# Substitutions in a nanobody against a Rhizobium BON domain protein

The surface this nanobody covers is formed by two helices, the loops that follow them and a short strand. It belongs to a BON domain-containing protein from an unclassified Rhizobium, and it mixes small nonpolar residues with charges of both signs.

Target sequence: MVYKERTFFGTDPGDAAANQPADLEARVADTLAAMRDAEVSDVSVVARGSTIVLAGFIGSPDEADRAVDAAKSVEGVDAVINQMTIPPLRG

Starting nanobody: QVQLQESGGGLVQAGGSLRLSCAASGSIVSDNTMGWYRQAPGKQRELVAAIFIGGSTFYANSVKGRFTISRDNAANTVYLQMNSLKPEDTAVYYCNVVVDLDYYTVRHYWGQGTQVTVSS

This is the structural model for those sequences.
Amino acid sequence: MVYKERTFFGTDPGDAAANQPADLEARVADTLAAMRDAEVSDVSVVARGSTIVLAGFIGSPDEADRAVDAAKSVEGVDAVINQMTIPPLRG
Amino acid sequence: QVQLQESGGGLVQAGGSLRLSCAASGSIVSDNTMGWYRQAPGKQRELVAAIFIGGSTFYANSVKGRFTISRDNAANTVYLQMNSLKPEDTAVYYCNVVVDLDYYTVRHYWGQGTQVTVSS
């Protein structure tokens, strides 16, 4: 007995669109990490389907805007929710 | 209507240069984030460079130092200057715009693509 069926062909469609959320999350994280005009080492990226949630800490509103824009630029992202916090100066 | 048309691709020897252009309709280039992606055979399309509304730029690590994105708002055109080209840069290059639909959501619009082939 033999099981020869492993993969025989006939695949066709479009599971190329099966970009999994973990793959999208990694691509967004890589894009943020490559930014030069924002410090994003304390930003976390979570993908839920095609929605990206950015959380954690970022240094200024301008940097937050750039991080959101960078996440929106990644193919497969349909929405970005900004939950990042800008810590106050200690004082 | 969003309309994007790429041009400038072609065949070039390794080490050479090309400049891609993406002509856009209306004021799209000044009002939105614009980007260039590429897709090599058998691979996922990847973001190569972007220019944001405020003028700051992003580059993938594989092209930093060799590629430069720029825009001319009066001509409503975005450019990708590609220098020191390598065979690994061979791909179809797509122009892209990211348009906000509402506070959270976006839509991407794409050009038809232009082929860049780098021979050794």

Numbering runs sequentially along each chain, without an antibody numbering scheme. Every structure and effect here comes from a computer model's assessment of the interface, and none is measured. Each design is built on, and compared with, the best one so far, called the incumbent. Substitutions are always in the binder.

## S56Y+D100V

Binder S56, in CDR2, hydrogen-bonds to target D37, while D100 in CDR3 forms a salt bridge with target K72. The design ranks far worse, and the model cannot place it reliably. Valine cannot keep the salt bridge and tyrosine may crowd the D37 loop, so either could be responsible.

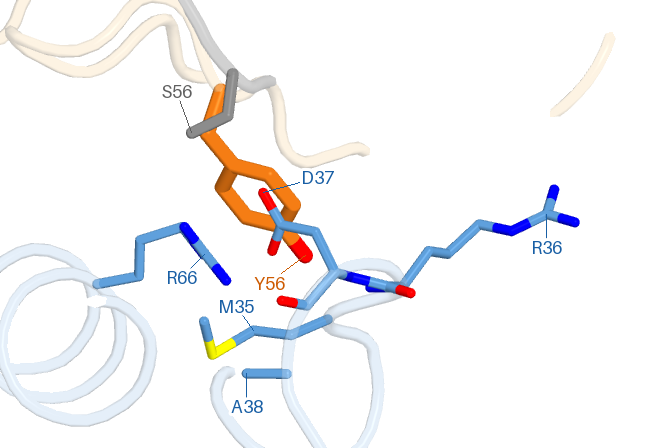
S56Y near target M35, R36, D37 and R66, overlaid on the earlier pose, with the old side chain gray, the new one orange and target residues blue. In every panel, a dashed line is a polar contact in that particular model; the text counts only contacts that most of the models share.

## T33P+Y59H

T33 in CDR1 only grazes target S73, and Y59 in CDR2 just brushes target A34. Predicted binding is sharply reduced, with no dependable binding mode. Such faint contacts do not explain the drop, though proline could distort the nanobody's own backbone.

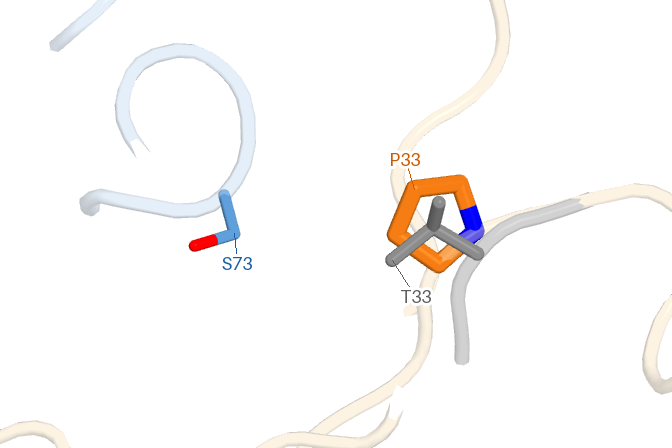
T33P beside target S73.

## D100M+V106E

D100 pairs with target K72. V106, also in CDR3, rests against target K72 and D78 and makes a backbone-to-backbone hydrogen bond with D78. This design ranks much worse and its placement is uncertain. Methionine removes a favorable charge while glutamate puts an acid near D78, and the two effects cannot be separated.

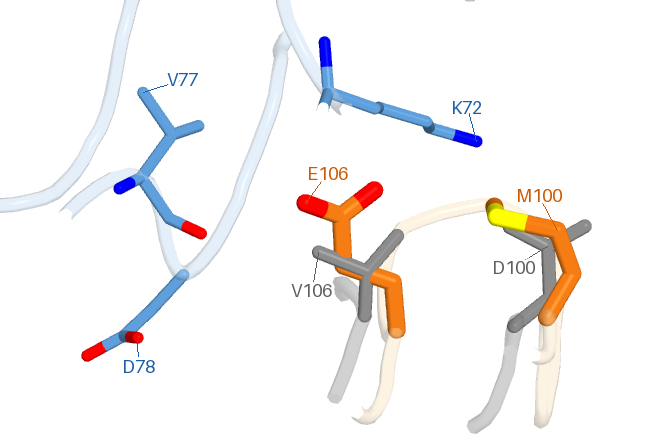
D100M+V106E near target K72, V77 and D78, overlaid on the earlier pose.

## V106R

Here the valine lying against target K72 and D78 changes alone. The substitution is computed to be strongly unfavorable, leaving no trustworthy complex. Arginine might in principle pair with D78, but it is long and shares the charge of K72. The site probably prefers a compact nonpolar side chain.

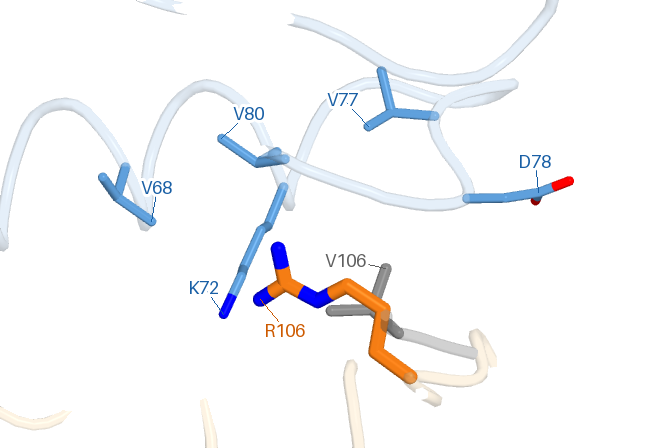
V106R among target V68, K72, V77, D78 and V80, overlaid on the earlier pose.

## S56N+V106Y

S56 supplies the hydrogen bond to target D37, and V106 sits against target K72 and D78. The variant is predicted to bind far more weakly and finds no settled orientation. An aromatic ring may be too bulky at 106, although the asparagine could also contribute.

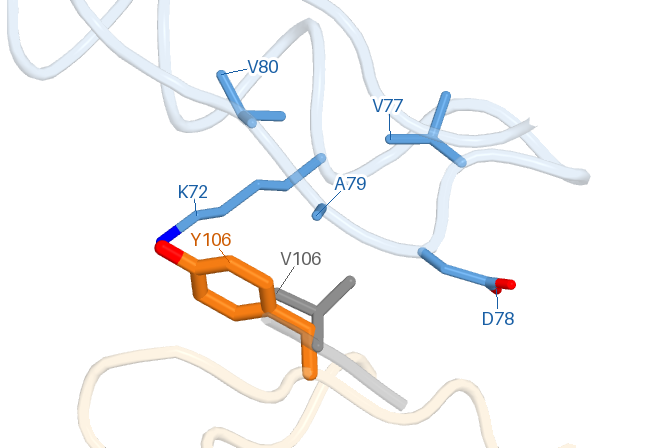
V106Y near target K72 and V77 through V80, overlaid on the earlier pose.

## T33V

Valine replaces the similarly shaped threonine that lightly touches target S73. The design ranks better and becomes the incumbent.

V33 now packs against target D69. Elsewhere, binder F52 and S56 gain contact with target R66, and binder H108 hydrogen-bonds to the backbone of target V74. Exchanging a hydroxyl for a methyl probably lets this position lie more comfortably on the helix, since even a charged residue like D69 has carbon atoms to pack against.

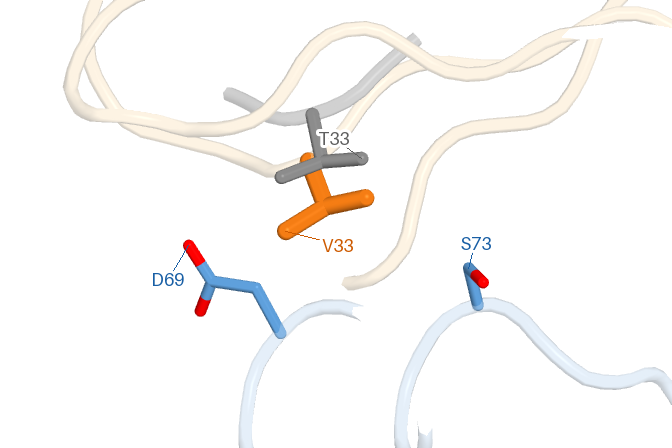
T33V with target D69 and S73.

## D100E

The aspartate bridging to target K72 grows by one methylene and keeps its charge. Predicted binding is greatly reduced, and the model loses any firm placement. Negative charge alone is evidently insufficient. The salt bridge, or the CDR3 shape supporting it, may depend on aspartate's shorter reach.

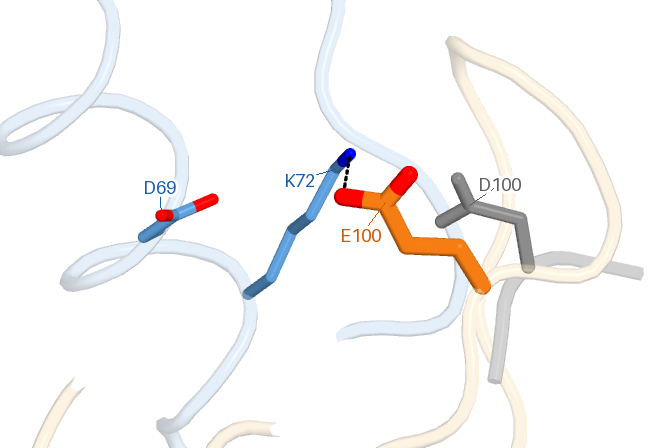
D100E with target D69 and K72.

## V98N+D100I

Both CDR3 residues engage target K72, V98 by packing and D100 through its charge. The pair ranks far worse, with no reliable arrangement of the chains. It plausibly removes both ways of holding a lysine: nonpolar contact along the stem and an acid at the tip.

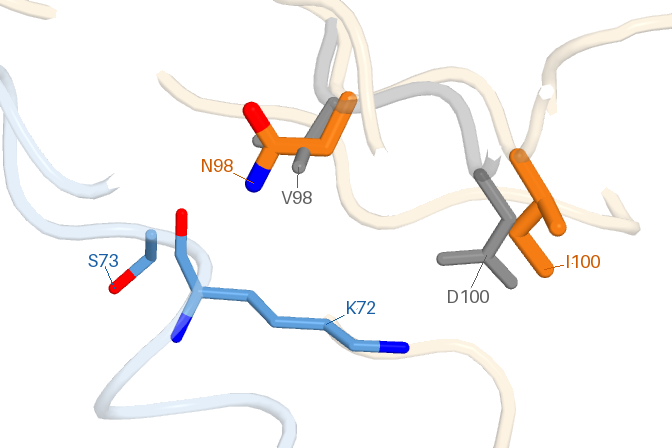
V98N+D100I near target K72 and S73, overlaid on the earlier pose.

## F52D+T105L

F52 in CDR2 lies across target R66, D69 and A70, whereas T105 in CDR3 has only marginal contact with target D78 and A79. The combination is computed to be highly unfavorable, and its binding mode is unresolved. Losing the ring and putting an acid near D69 is the likelier cause, but leucine's share is unknown.

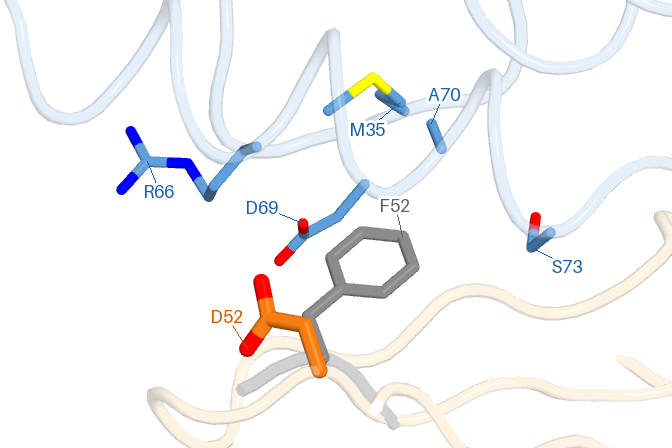
F52D near target M35, R66, D69, A70 and S73, overlaid on the earlier pose.

## S56P+Y104D

In the incumbent, S56 touches target R66. Y104 in CDR3 packs against target I81 and makes a backbone hydrogen bond with the backbone of target V80. The design ranks much worse and cannot be docked with any certainty. Proline may strain CDR2, and aspartate would offer I81 little nonpolar surface.

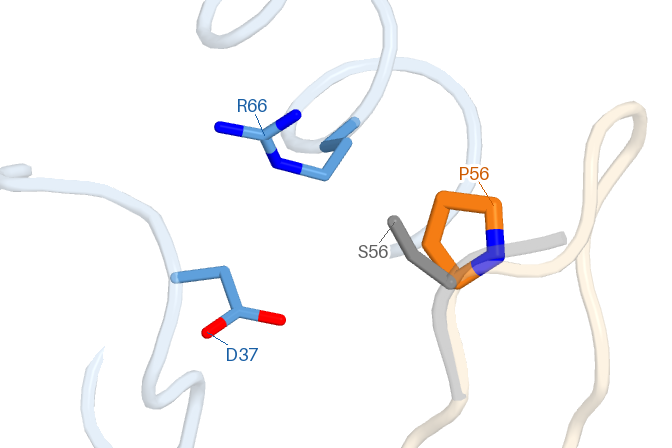
S56P near target D37 and R66, overlaid on the earlier pose.

## F52N

This time the phenylalanine over target R66, D69 and A70 is the only residue changed. The nanobody is predicted to bind much more weakly, without a well-defined position. Asparagine is neutral, so repulsion is not needed to explain a loss at 52. Both replacements tried here suggest that the broad nonpolar ring is what matters.

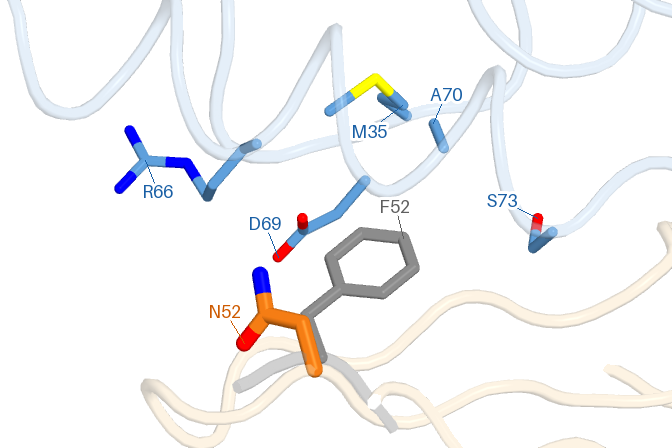
F52N near target M35, R66, D69, A70 and S73, overlaid on the earlier pose.

## S56D+T105V

S56 contacts target R66, and T105 sits at the edge of the target strand. Predicted binding is heavily reduced, and no credible complex emerges. Aspartate could attract R66 but might also be repelled by target D37. Neither position is ever changed alone, so the cause stays open.

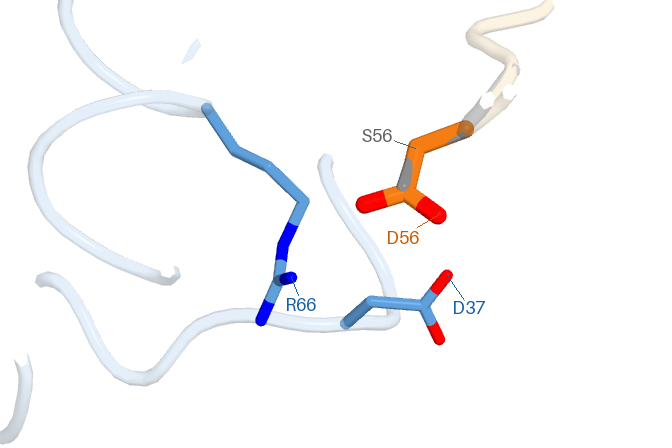
S56D near target D37 and R66, overlaid on the earlier pose.

## V33I+Y103D

V33 rests on target D69, while Y103 in CDR3 makes no persistent contact with the target. This design ranks far better and takes over as the incumbent, carrying both substitutions forward.

I33 keeps the D69 contact and also reaches target K72. D103 still has no lasting contact, and the hydrogen bond from binder H108 to target V74 disappears. Isoleucine's extra carbon may fill space against the helix, but D103 could be acting through loop shape or overall charge, so the credit belongs to the pair.

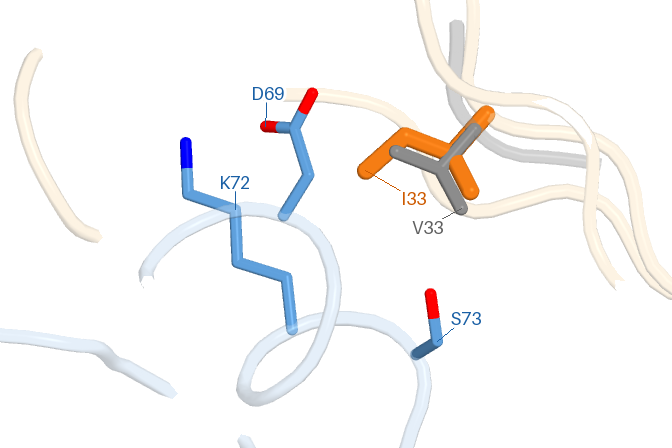
V33I with target D69, K72 and S73.

## F58W+V106I

F58 in CDR2 covers target T31, A34 and M35. V106 packs against target K72 and D78 and holds the backbone bond to D78. Predicted binding is improved, and both substitutions enter the incumbent.

W58 retains the ring's contacts and adds a hydrogen bond to the T31 backbone, which tryptophan's indole NH allows and phenylalanine cannot make. I106 preserves valine's interactions and extends to target V77, and binder framework residue L47 now meets target S73. Both substitutions enlarge a side chain while keeping its character, which probably improves the fit, though either could account for the gain.

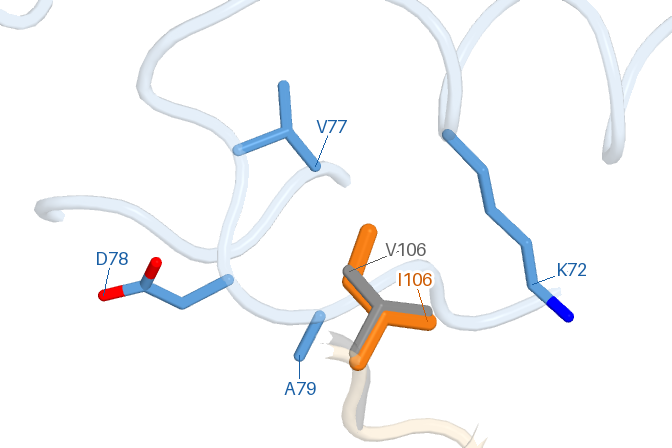
V106I with target K72, V77, D78 and A79.

## I53V+I106P

I53 in CDR2 only skims target D69. I106 contacts target K72, V77 and D78, including the backbone bond to D78. The design ranks far worse, and its orientation on the target is unclear. Proline lacks a backbone NH and fits poorly in paired strands, making it the stronger suspect, though I53V is not tested separately.

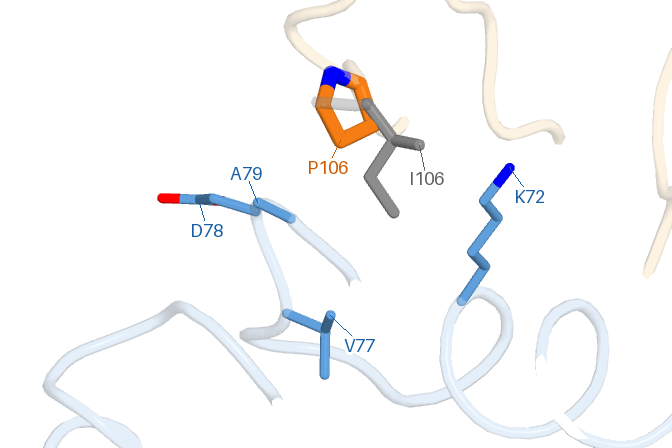
I106P near target K72, V77, D78 and A79, overlaid on the earlier pose.

## T105G+I106G

In the incumbent, T105 packs against target A79, next to I106 on target K72, V77 and D78. The double substitution is computed to be very unfavorable and yields no convincing placement. Glycines can still form backbone hydrogen bonds, but two in a row strip away the side-chain packing and probably leave CDR3 too flexible.

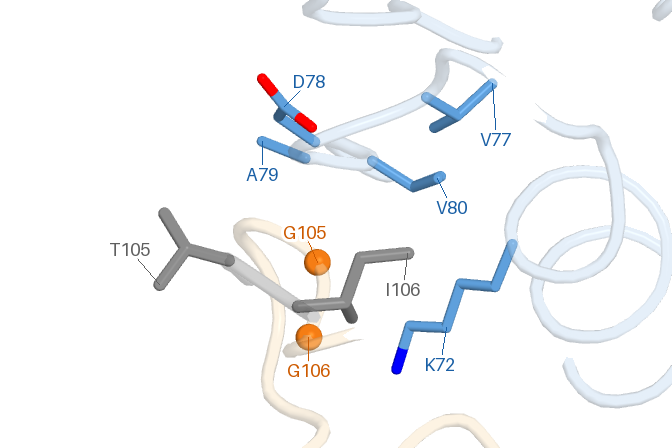
T105G+I106G near target K72 and V77 through V80, overlaid on the earlier pose.

## What this target wants from a binder

The best design overall carries T33I+F58W+Y103D+V106I. It ranks far better than the starting nanobody, and its interface is modelled with confidence.

Best design: QVQLQESGGGLVQAGGSLRLSCAASGSIVSDNIMGWYRQAPGKQRELVAAIFIGGSTWYANSVKGRFTISRDNAANTVYLQMNSLKPEDTAVYYCNVVVDLDDYTIRHYWGQGTQVTVSS

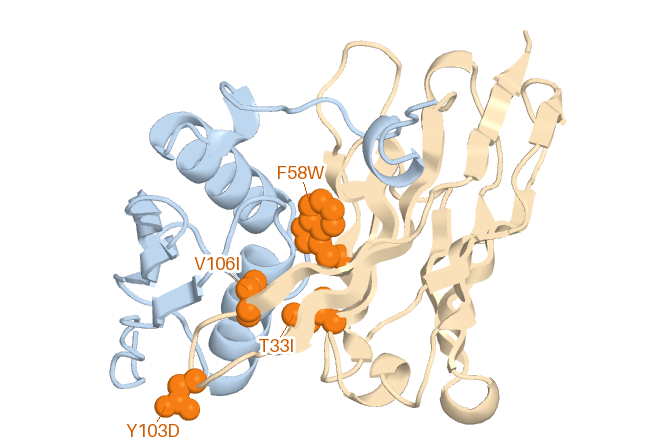
The whole final complex, with the target pale blue, the binder pale orange and side chains that differ from the start as orange spheres.

The predictions favor a binder that surrounds target K72. Binder I33, V98 and I106 pack against it, D100 supplies the salt bridge, and H108 hydrogen-bonds to its backbone. Position 100 appears to need aspartate specifically, while 33 and 106 suit branched aliphatic side chains.

On the helices, the predictions favor aromatic rings: F52 over target R66, D69 and A70, and W58 over target T31, A34 and M35. Along the strand, binder Y104 and I106 pair through their backbones with target V80 and D78. Framework residues Y37, R45 and W110 gather around target E75, although no substitution tests them.

The changes to avoid are small polar residues at 52, replacement of D100, and charged, aromatic, proline or glycine residues at 106. Much of that evidence comes from paired substitutions, and only V106R, D100E and F52N isolate a loss. Keeping serine at 56 and threonine at 105 is a cautious choice on similarly mixed evidence. Overall, the predictions favor modestly fuller nonpolar side chains at existing contacts, with the salt bridge and backbone pairing left intact.